# Changes to a nanobody modelled against ESAT-6

The target was the type VII secretion system (Wss) protein ESAT-6 from Actinomycetota: MSELQKLKGTLESISAASKQTGGSLGQFKSKFTGQMGQVRAAIGGSAQRKDQEVIQSLEAASKQVEAAIRALEQAARTASNYGKSL

The starting binder was this nanobody, numbered sequentially along its chain: QVQLVESGGGSVQAGGSLRLSCAASGNVDDLLAMGWFRQGPGKEREGVASISVLFDITYYTDSVKGRFTISQDNAKNTIYLQMNSLKPEDTAMYFCAGEVNPRSTNRLSLDYDYWGRGTQVTVSS

Predicted complex (target, then binder):
Amino acid sequence: MSELQKLKGTLESISAASKQTGGSLGQFKSKFTGQMGQVRAAIGGSAQRKDQEVIQSLEAASKQVEAAIRALEQAARTASNYGKSL
Amino acid sequence: QVQLVESGGGSVQAGGSLRLSCAASGNVDDLLAMGWFRQGPGKEREGVASISVLFDITYYTDSVKGRFTISQDNAKNTIYLQMNSLKPEDTAMYFCAGEVNPRSTNRLSLDYDYWGRGTQVTVSS
């Protein structure tokens, strides 16, 4: 197997691993969004400051998960496109 | 350059169904996401549904959840929007869009890079 074929295979593996991790993060995000809905329902529109802080923290975490999914998409595309160019 | 061609629009009565298609061509390997957007009469364009091409993760605006389903066929570089339980407020020009350079974590933002010409969907009472 040529060194070029080895590099191509490695890039395909990185792309596939990024897709698996991204898919897992997508499933986690879906479950997390559902749990956020349950927390909001349990709080019931409370005006307590600590209830608002919990919601805000969960929203911030959700945004970070989406940013991670974005980064993995770009990594998977970059690795796949490089491998195809070889 | 990516070209996007929508099809499947038409007129239906409330409660009916339509399926939209959008075929992508050109530099399709550059796409990270594709999506459906709509603009109703006198309204601003809004995101309806989008899909991560690589990860197959779907996103929906709240008013269509449970009624609309976005999907893709990677072999054909095509996305679909299955629209069930249509309402008169779903009447709009529906646009396909493709994302190459995201600027936002919002998957339904108007920051998509390529746009189709649109297909009209009309839902009568």

All structures and shifts in binding were predicted computationally, and none was confirmed by measurement.

1. When L32F/S52T/I57R was introduced into the starting binder, predicted binding weakened sharply. In the parent sequence, the binder's CDR1 Leu32 lay against target Glu73, Gln74 and Arg77. In CDR2, Ser52 hydrogen-bonded to target Glu73, and Ile57 covered target Gly26 and Ile69. The variant could not be placed reliably. Bulkier side chains may have crowded these sites, but no single change could be blamed.

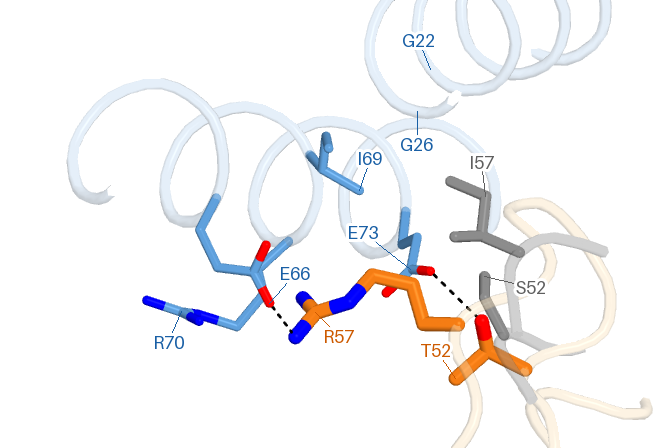
I57R and S52T near target Gly26, Ile69 and Glu73, with old side chains gray, new ones orange and target residues blue. These views use one predicted model apiece and draw its polar contacts as dashes; the text counts only contacts that most of the models share.

2. The L32D variant was set against the parent sequence, and its computed binding was far inferior. Binder Leu32 had offered a nonpolar surface to target Glu73, Gln74 and Arg77, and with aspartate no dependable complex emerged. Aspartate probably gave up that packing while bringing a negative charge close to Glu73.

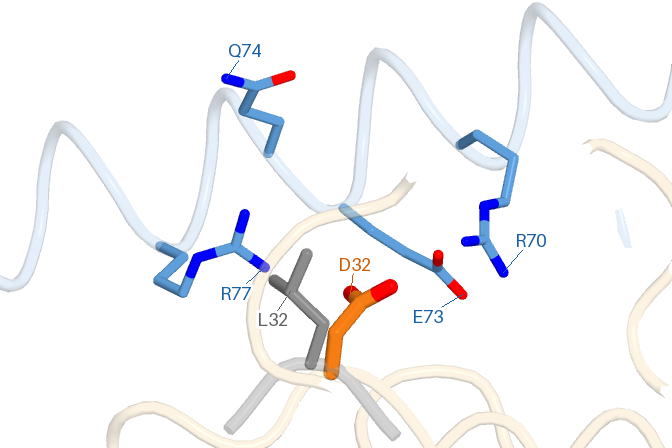
L32D beside target Glu73, Gln74 and Arg77.

3. Against the parent sequence, E99G/P102Y/R107K was predicted to lose heavily on binding. In the binder's CDR3, Glu99 had formed a salt bridge with target Arg70, and Pro102 had rested on that arginine. Binder Arg107, despite lying near Arg70's like charge, had paired with target Glu66 and Glu73. The variant's position was uncertain, so disruption of this charge network remained an inference.

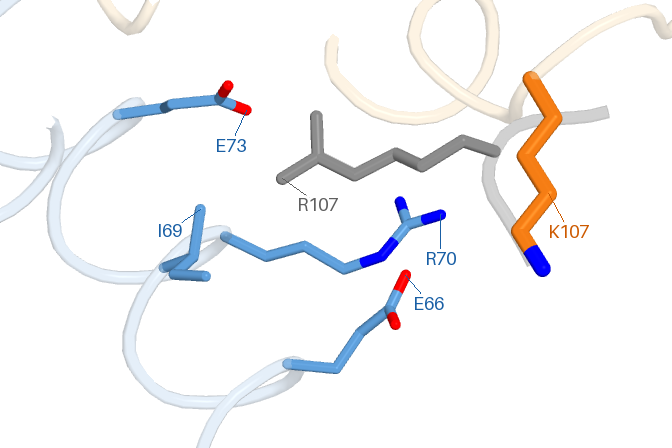
R107K among target Glu66, Arg70 and Glu73.

4. The verdict on I57L/N101P/T105G was that it seemed to hurt predicted binding. Binder Ile57 had touched target Gly26 and Ile69, and binder Thr105 had touched target Ala67, whereas Asn101 had no consistent partner. No trustworthy arrangement was found afterwards. Proline restricts a backbone and glycine loosens it, so CDR3 may have changed shape.

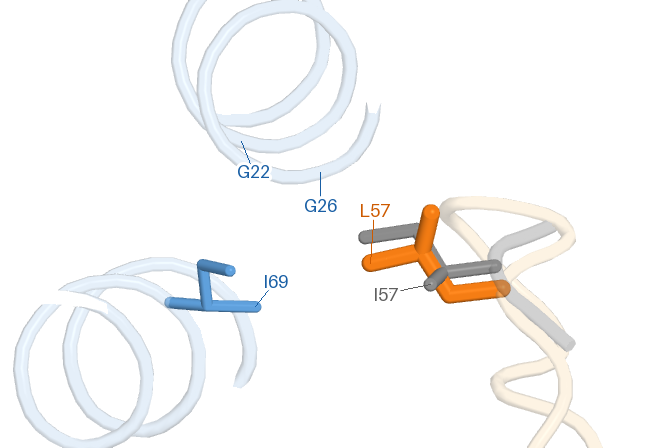
I57L beside target Gly22, Gly26 and Ile69.

5. For binding to the target, L54W was predicted to be beneficial. Leu54 in CDR2 had contacted target Ala76 and Arg77; tryptophan kept both and also reached target Lys19 and Ser80. Its broad ring probably covered more of the helical surface, where the long carbon chains of lysine and arginine make good partners for aromatics. This variant became the parent sequence.

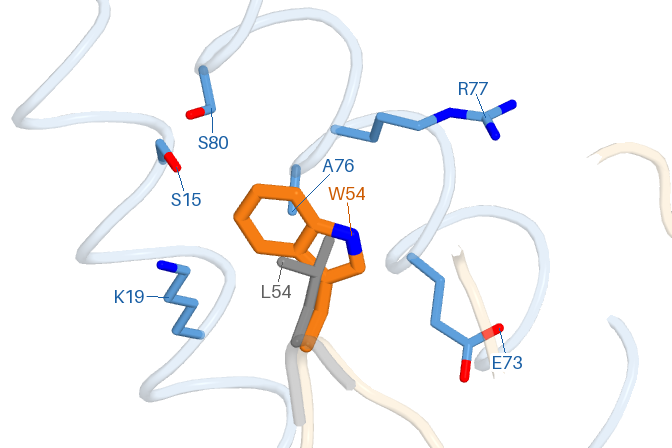
L54W with target Lys19, Ala76, Arg77 and Ser80.

6. The F55D/I57L/Y59D changes seemed to hurt modelled binding badly. Binder Phe55 had nestled among target Ser18, Lys19, Gly22, Ile69, Leu72 and Glu73, with binder Ile57 also covering Ile69. Binder Tyr59 had touched target Lys29 and hydrogen-bonded to Glu66. The variant had no reliable placement. Replacing two aromatic rings with acids near target glutamates plausibly both removed packing and added repulsion.

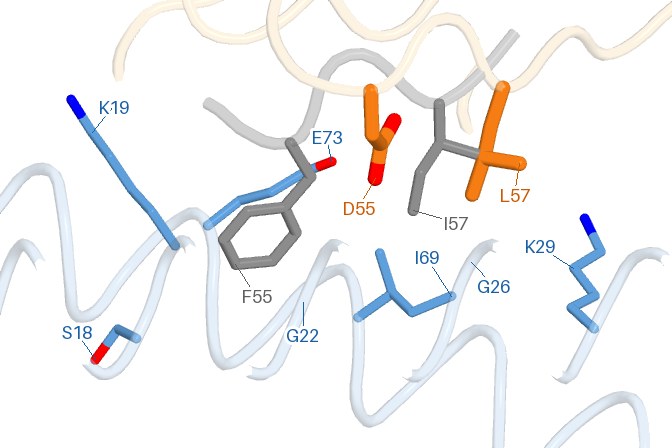
F55D and I57L near target Lys19, Gly22, Ile69 and Glu73.

7. When T105A was introduced, predicted binding weakened. Thr105 in CDR3 had leaned on target Glu66 and Ala67, but alanine only grazed target Lys29, Glu66 and Arg70. Binder Asn101 gained a hydrogen bond to target Arg77, while binder Tyr59 lost target Lys29, and binder Glu99 and Pro102 lost target Arg70. Trimming one small side chain apparently shifted the surrounding loop.

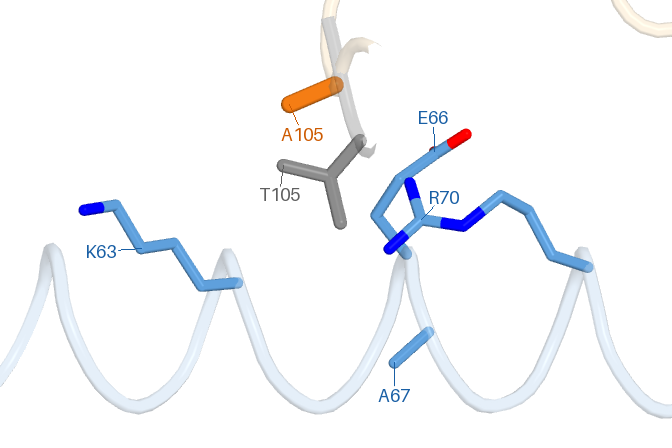
T105A beside target Glu66, Ala67 and Arg70.

8. The W54V/F55V/N106D variant was compared with the parent sequence, and its computed binding was inferior. Binder Val54 reached only target Lys19 and Glu73, and Val55 only target Gly22 and Glu73. Binder position 106 lost its faint touch on target Arg70, and binder Tyr59 and Thr105 lost packing too. Given variant 5, removing the tryptophan was a likely cost, although it was not isolated here.

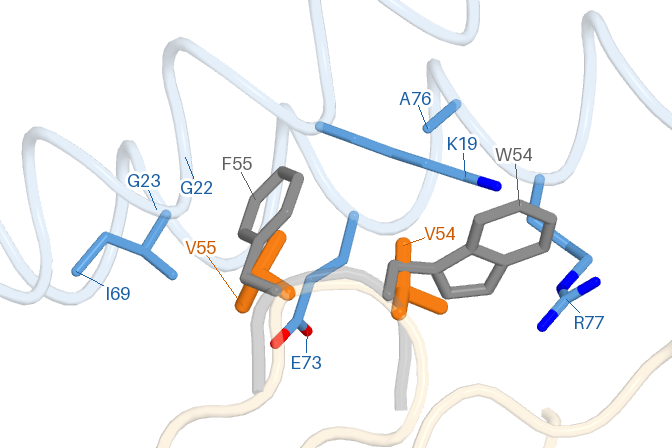
F55V and W54V with target Lys19, Gly22, Glu73 and Arg77.

9. Against the parent sequence, R103K likely tied on predicted binding. Neither arginine nor lysine at this CDR3 position held a lasting contact with the target, which may explain why exchanging one positive side chain for another mattered little. The change was not kept.

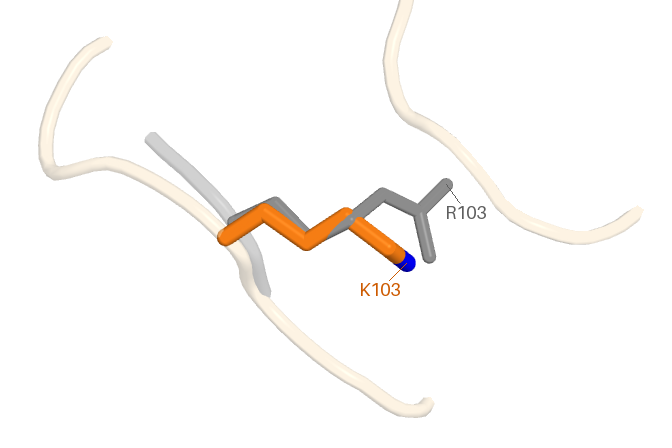
R103K, with no target residue close enough to draw.

10. The verdict on D29T/Y59D/P102W was that it seemed to hurt predicted binding greatly. Binder position 29 lost its salt bridge to target Lys84, and position 59 traded its hydrogen bond with target Glu66 for a glancing contact with Arg70. Binder Trp102 met target Ala76, Arg77, Ser80 and Asn81, but the nanobody sat differently, so these contacts were not simple additions to the old interface.

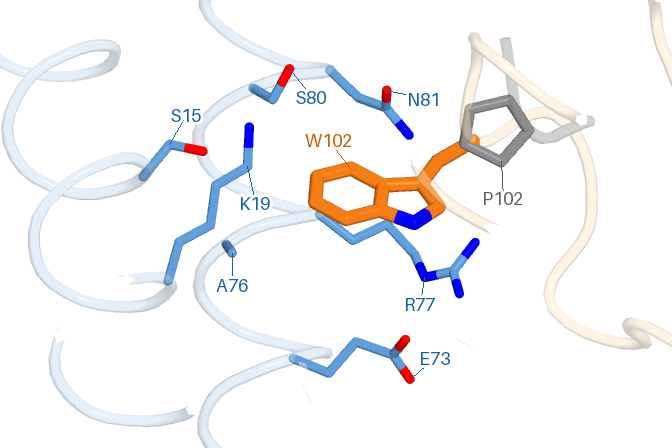
P102W near target Ala76, Arg77, Ser80 and Asn81, with the old binder laid onto the new pose.

11. For binding to the target, D29E/L32I/P102Q was computed to be strongly detrimental. Binder Glu29 touched target Asn81 instead of pairing with Lys84, and binder Ile32 no longer reached target Arg77. Binder Gln102 hydrogen-bonded to the backbone of target Arg70, but binder Thr105 lost its packing and Arg107 its salt bridge to target Glu66. The CDR1 changes looked conservative, yet length and branching may have mattered.

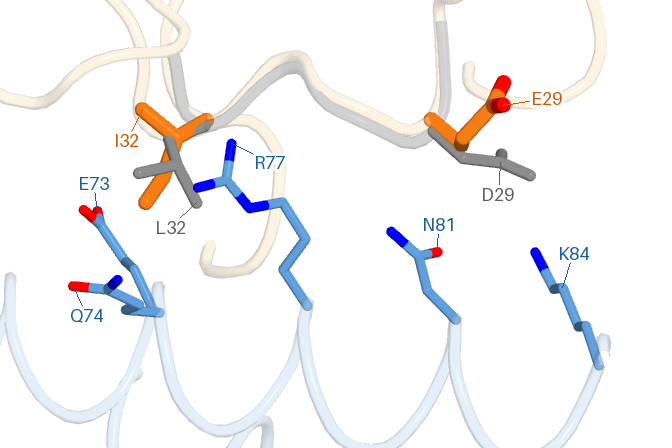
L32I and D29E beside target Glu73, Arg77, Asn81 and Lys84.

12. The D30S/P102Y/N106T changes seemed to hurt modelled binding. Each position kept its contact: binder residue 30 a backbone hydrogen bond to target Arg77, 102 its packing against target Arg70, and 106 a faint touch there. Elsewhere, backbone hydrogen bonds were gained and lost, while binder Leu32 left target Gln74 and binder Thr105 left target Glu66. These mixed shifts did not clearly explain the result.

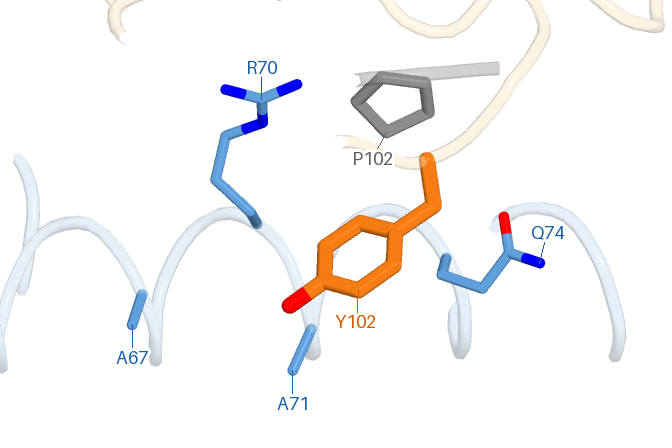
P102Y near target Ala67, Arg70 and Gln74.

13. When F55V/D56G/N101T was introduced, predicted binding improved. Binder Val55 retained only target Gly22 and Glu73, and neither Gly56 nor Thr101 engaged the target steadily. Binder Asp29 and Arg103 gained backbone hydrogen bonds to target Asn81 and Arg70, respectively, and binder Pro102 moved from target Arg70 to Gln74. Binder Glu99 lost its salt bridge, and Tyr59 its contact with target Lys29. Glycine may have let CDR2 settle differently, but no change could be credited alone, and F55V had also appeared in the weaker variant 8. All three entered the parent sequence.

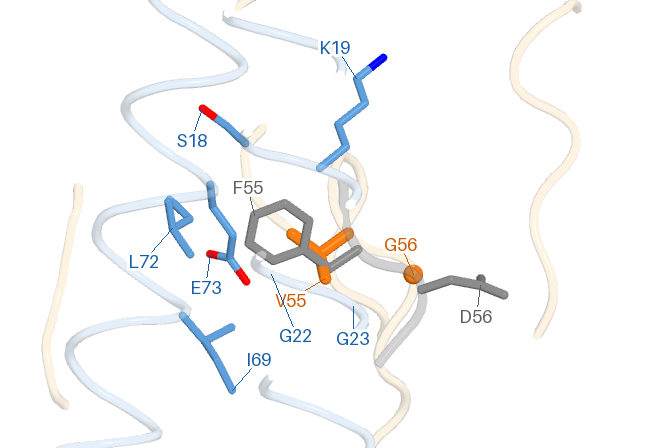
F55V and D56G with target Lys19, Gly22, Ile69 and Glu73.

14. The V55P variant was set against the new parent sequence, and its computed binding was far inferior. Binder Val55 had sat against target Gly22 and Glu73, whereas the proline variant could not be positioned with confidence. Proline lacks a backbone amide hydrogen and limits backbone angles, so it may have distorted CDR2 beside Trp54.

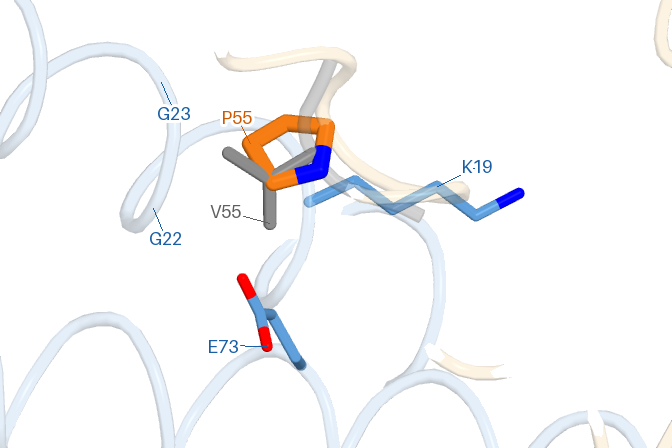
V55P near target Gly22 and Glu73, with the variant laid onto the earlier design's pose.

15. Against the parent sequence, W54N/I57N/P102L was expected to lose heavily on binding. Binder Trp54 had spanned target Lys19, Ala76, Arg77 and Ser80, Ile57 had covered target Gly26 and Ile69, and Pro102 had met target Gln74. No convincing complex resulted. Small polar asparagines were probably poor substitutes for the nonpolar CDR2 surfaces, though Leu102 may also have contributed.

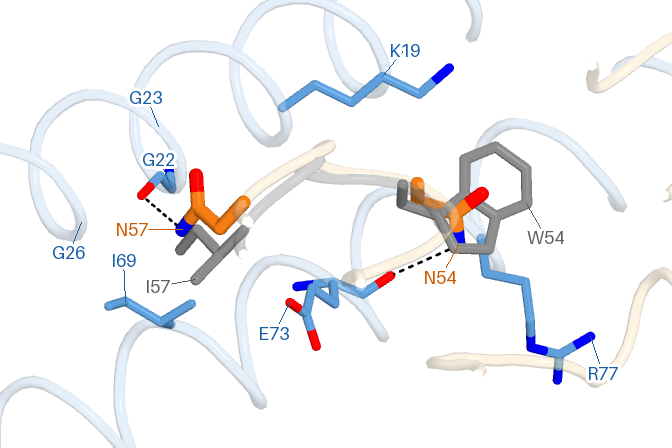
W54N and I57N beside target Lys19, Gly26, Ile69 and Arg77.

16. For binding to the target, D30V/Y59R/R107P was predicted to be severely detrimental. Binder Val30 kept the backbone hydrogen bond to target Arg77. Binder Arg59 formed salt bridges with target Glu66 and Glu73 but approached the positive Arg70, while binder Pro107 merely touched Glu66, giving up arginine's bridge to Glu73. Although binder Glu99 paired with target Arg70 again, binder Arg103 and Thr105 lost their backbone hydrogen bonds to it. The new salt bridges apparently could not offset a disturbed CDR3.

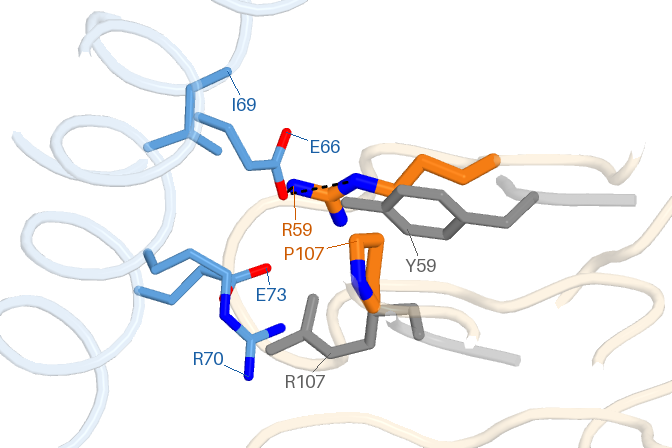
Y59R and R107P among target Glu66, Arg70 and Glu73.

The best design was variant 13, carrying L54W/F55V/D56G/N101T. It was predicted to bind far better than the starting nanobody, with a moderately confident interface.

Its sequence was: QVQLVESGGGSVQAGGSLRLSCAASGNVDDLLAMGWFRQGPGKEREGVASISVWVGITYYTDSVKGRFTISQDNAKNTIYLQMNSLKPEDTAMYFCAGEVTPRSTNRLSLDYDYWGRGTQVTVSS

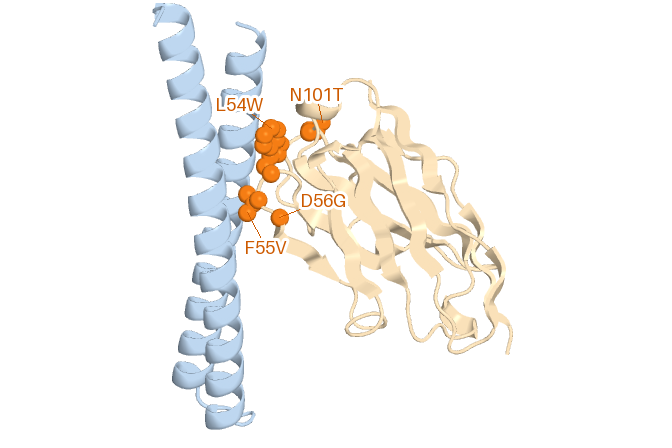
The whole final complex, with the target pale blue, the binder pale orange and side chains that differ from the start as orange spheres.

The predictions favored a binder that laid nonpolar side chains along the target's helices: a large aromatic at 54, the only gain traced to a single change, with leucine at 32 and isoleucine at 57. Binder position 55 accommodated phenylalanine or, alongside Gly56 and Thr101, valine. Around these, the preferred design paired binder Asp29 with target Lys84 and binder Arg107 with target Glu73, while the hydroxyl-bearing Ser52 and Tyr59 hydrogen-bonded to target Glu73 and Glu66. Its CDR3 retained Pro102 and Thr105 and held target Arg70 through backbone hydrogen bonds.

The predictions disfavored aspartate at binder position 32, proline at 55 and alanine at 105, each tested alone. Combined changes argued less directly against acids at 55 or 59, small residues at 54, polar ones at 57, and replacing Pro102 or Arg107. Preserving packing and loop shape appeared to matter more than adding salt bridges.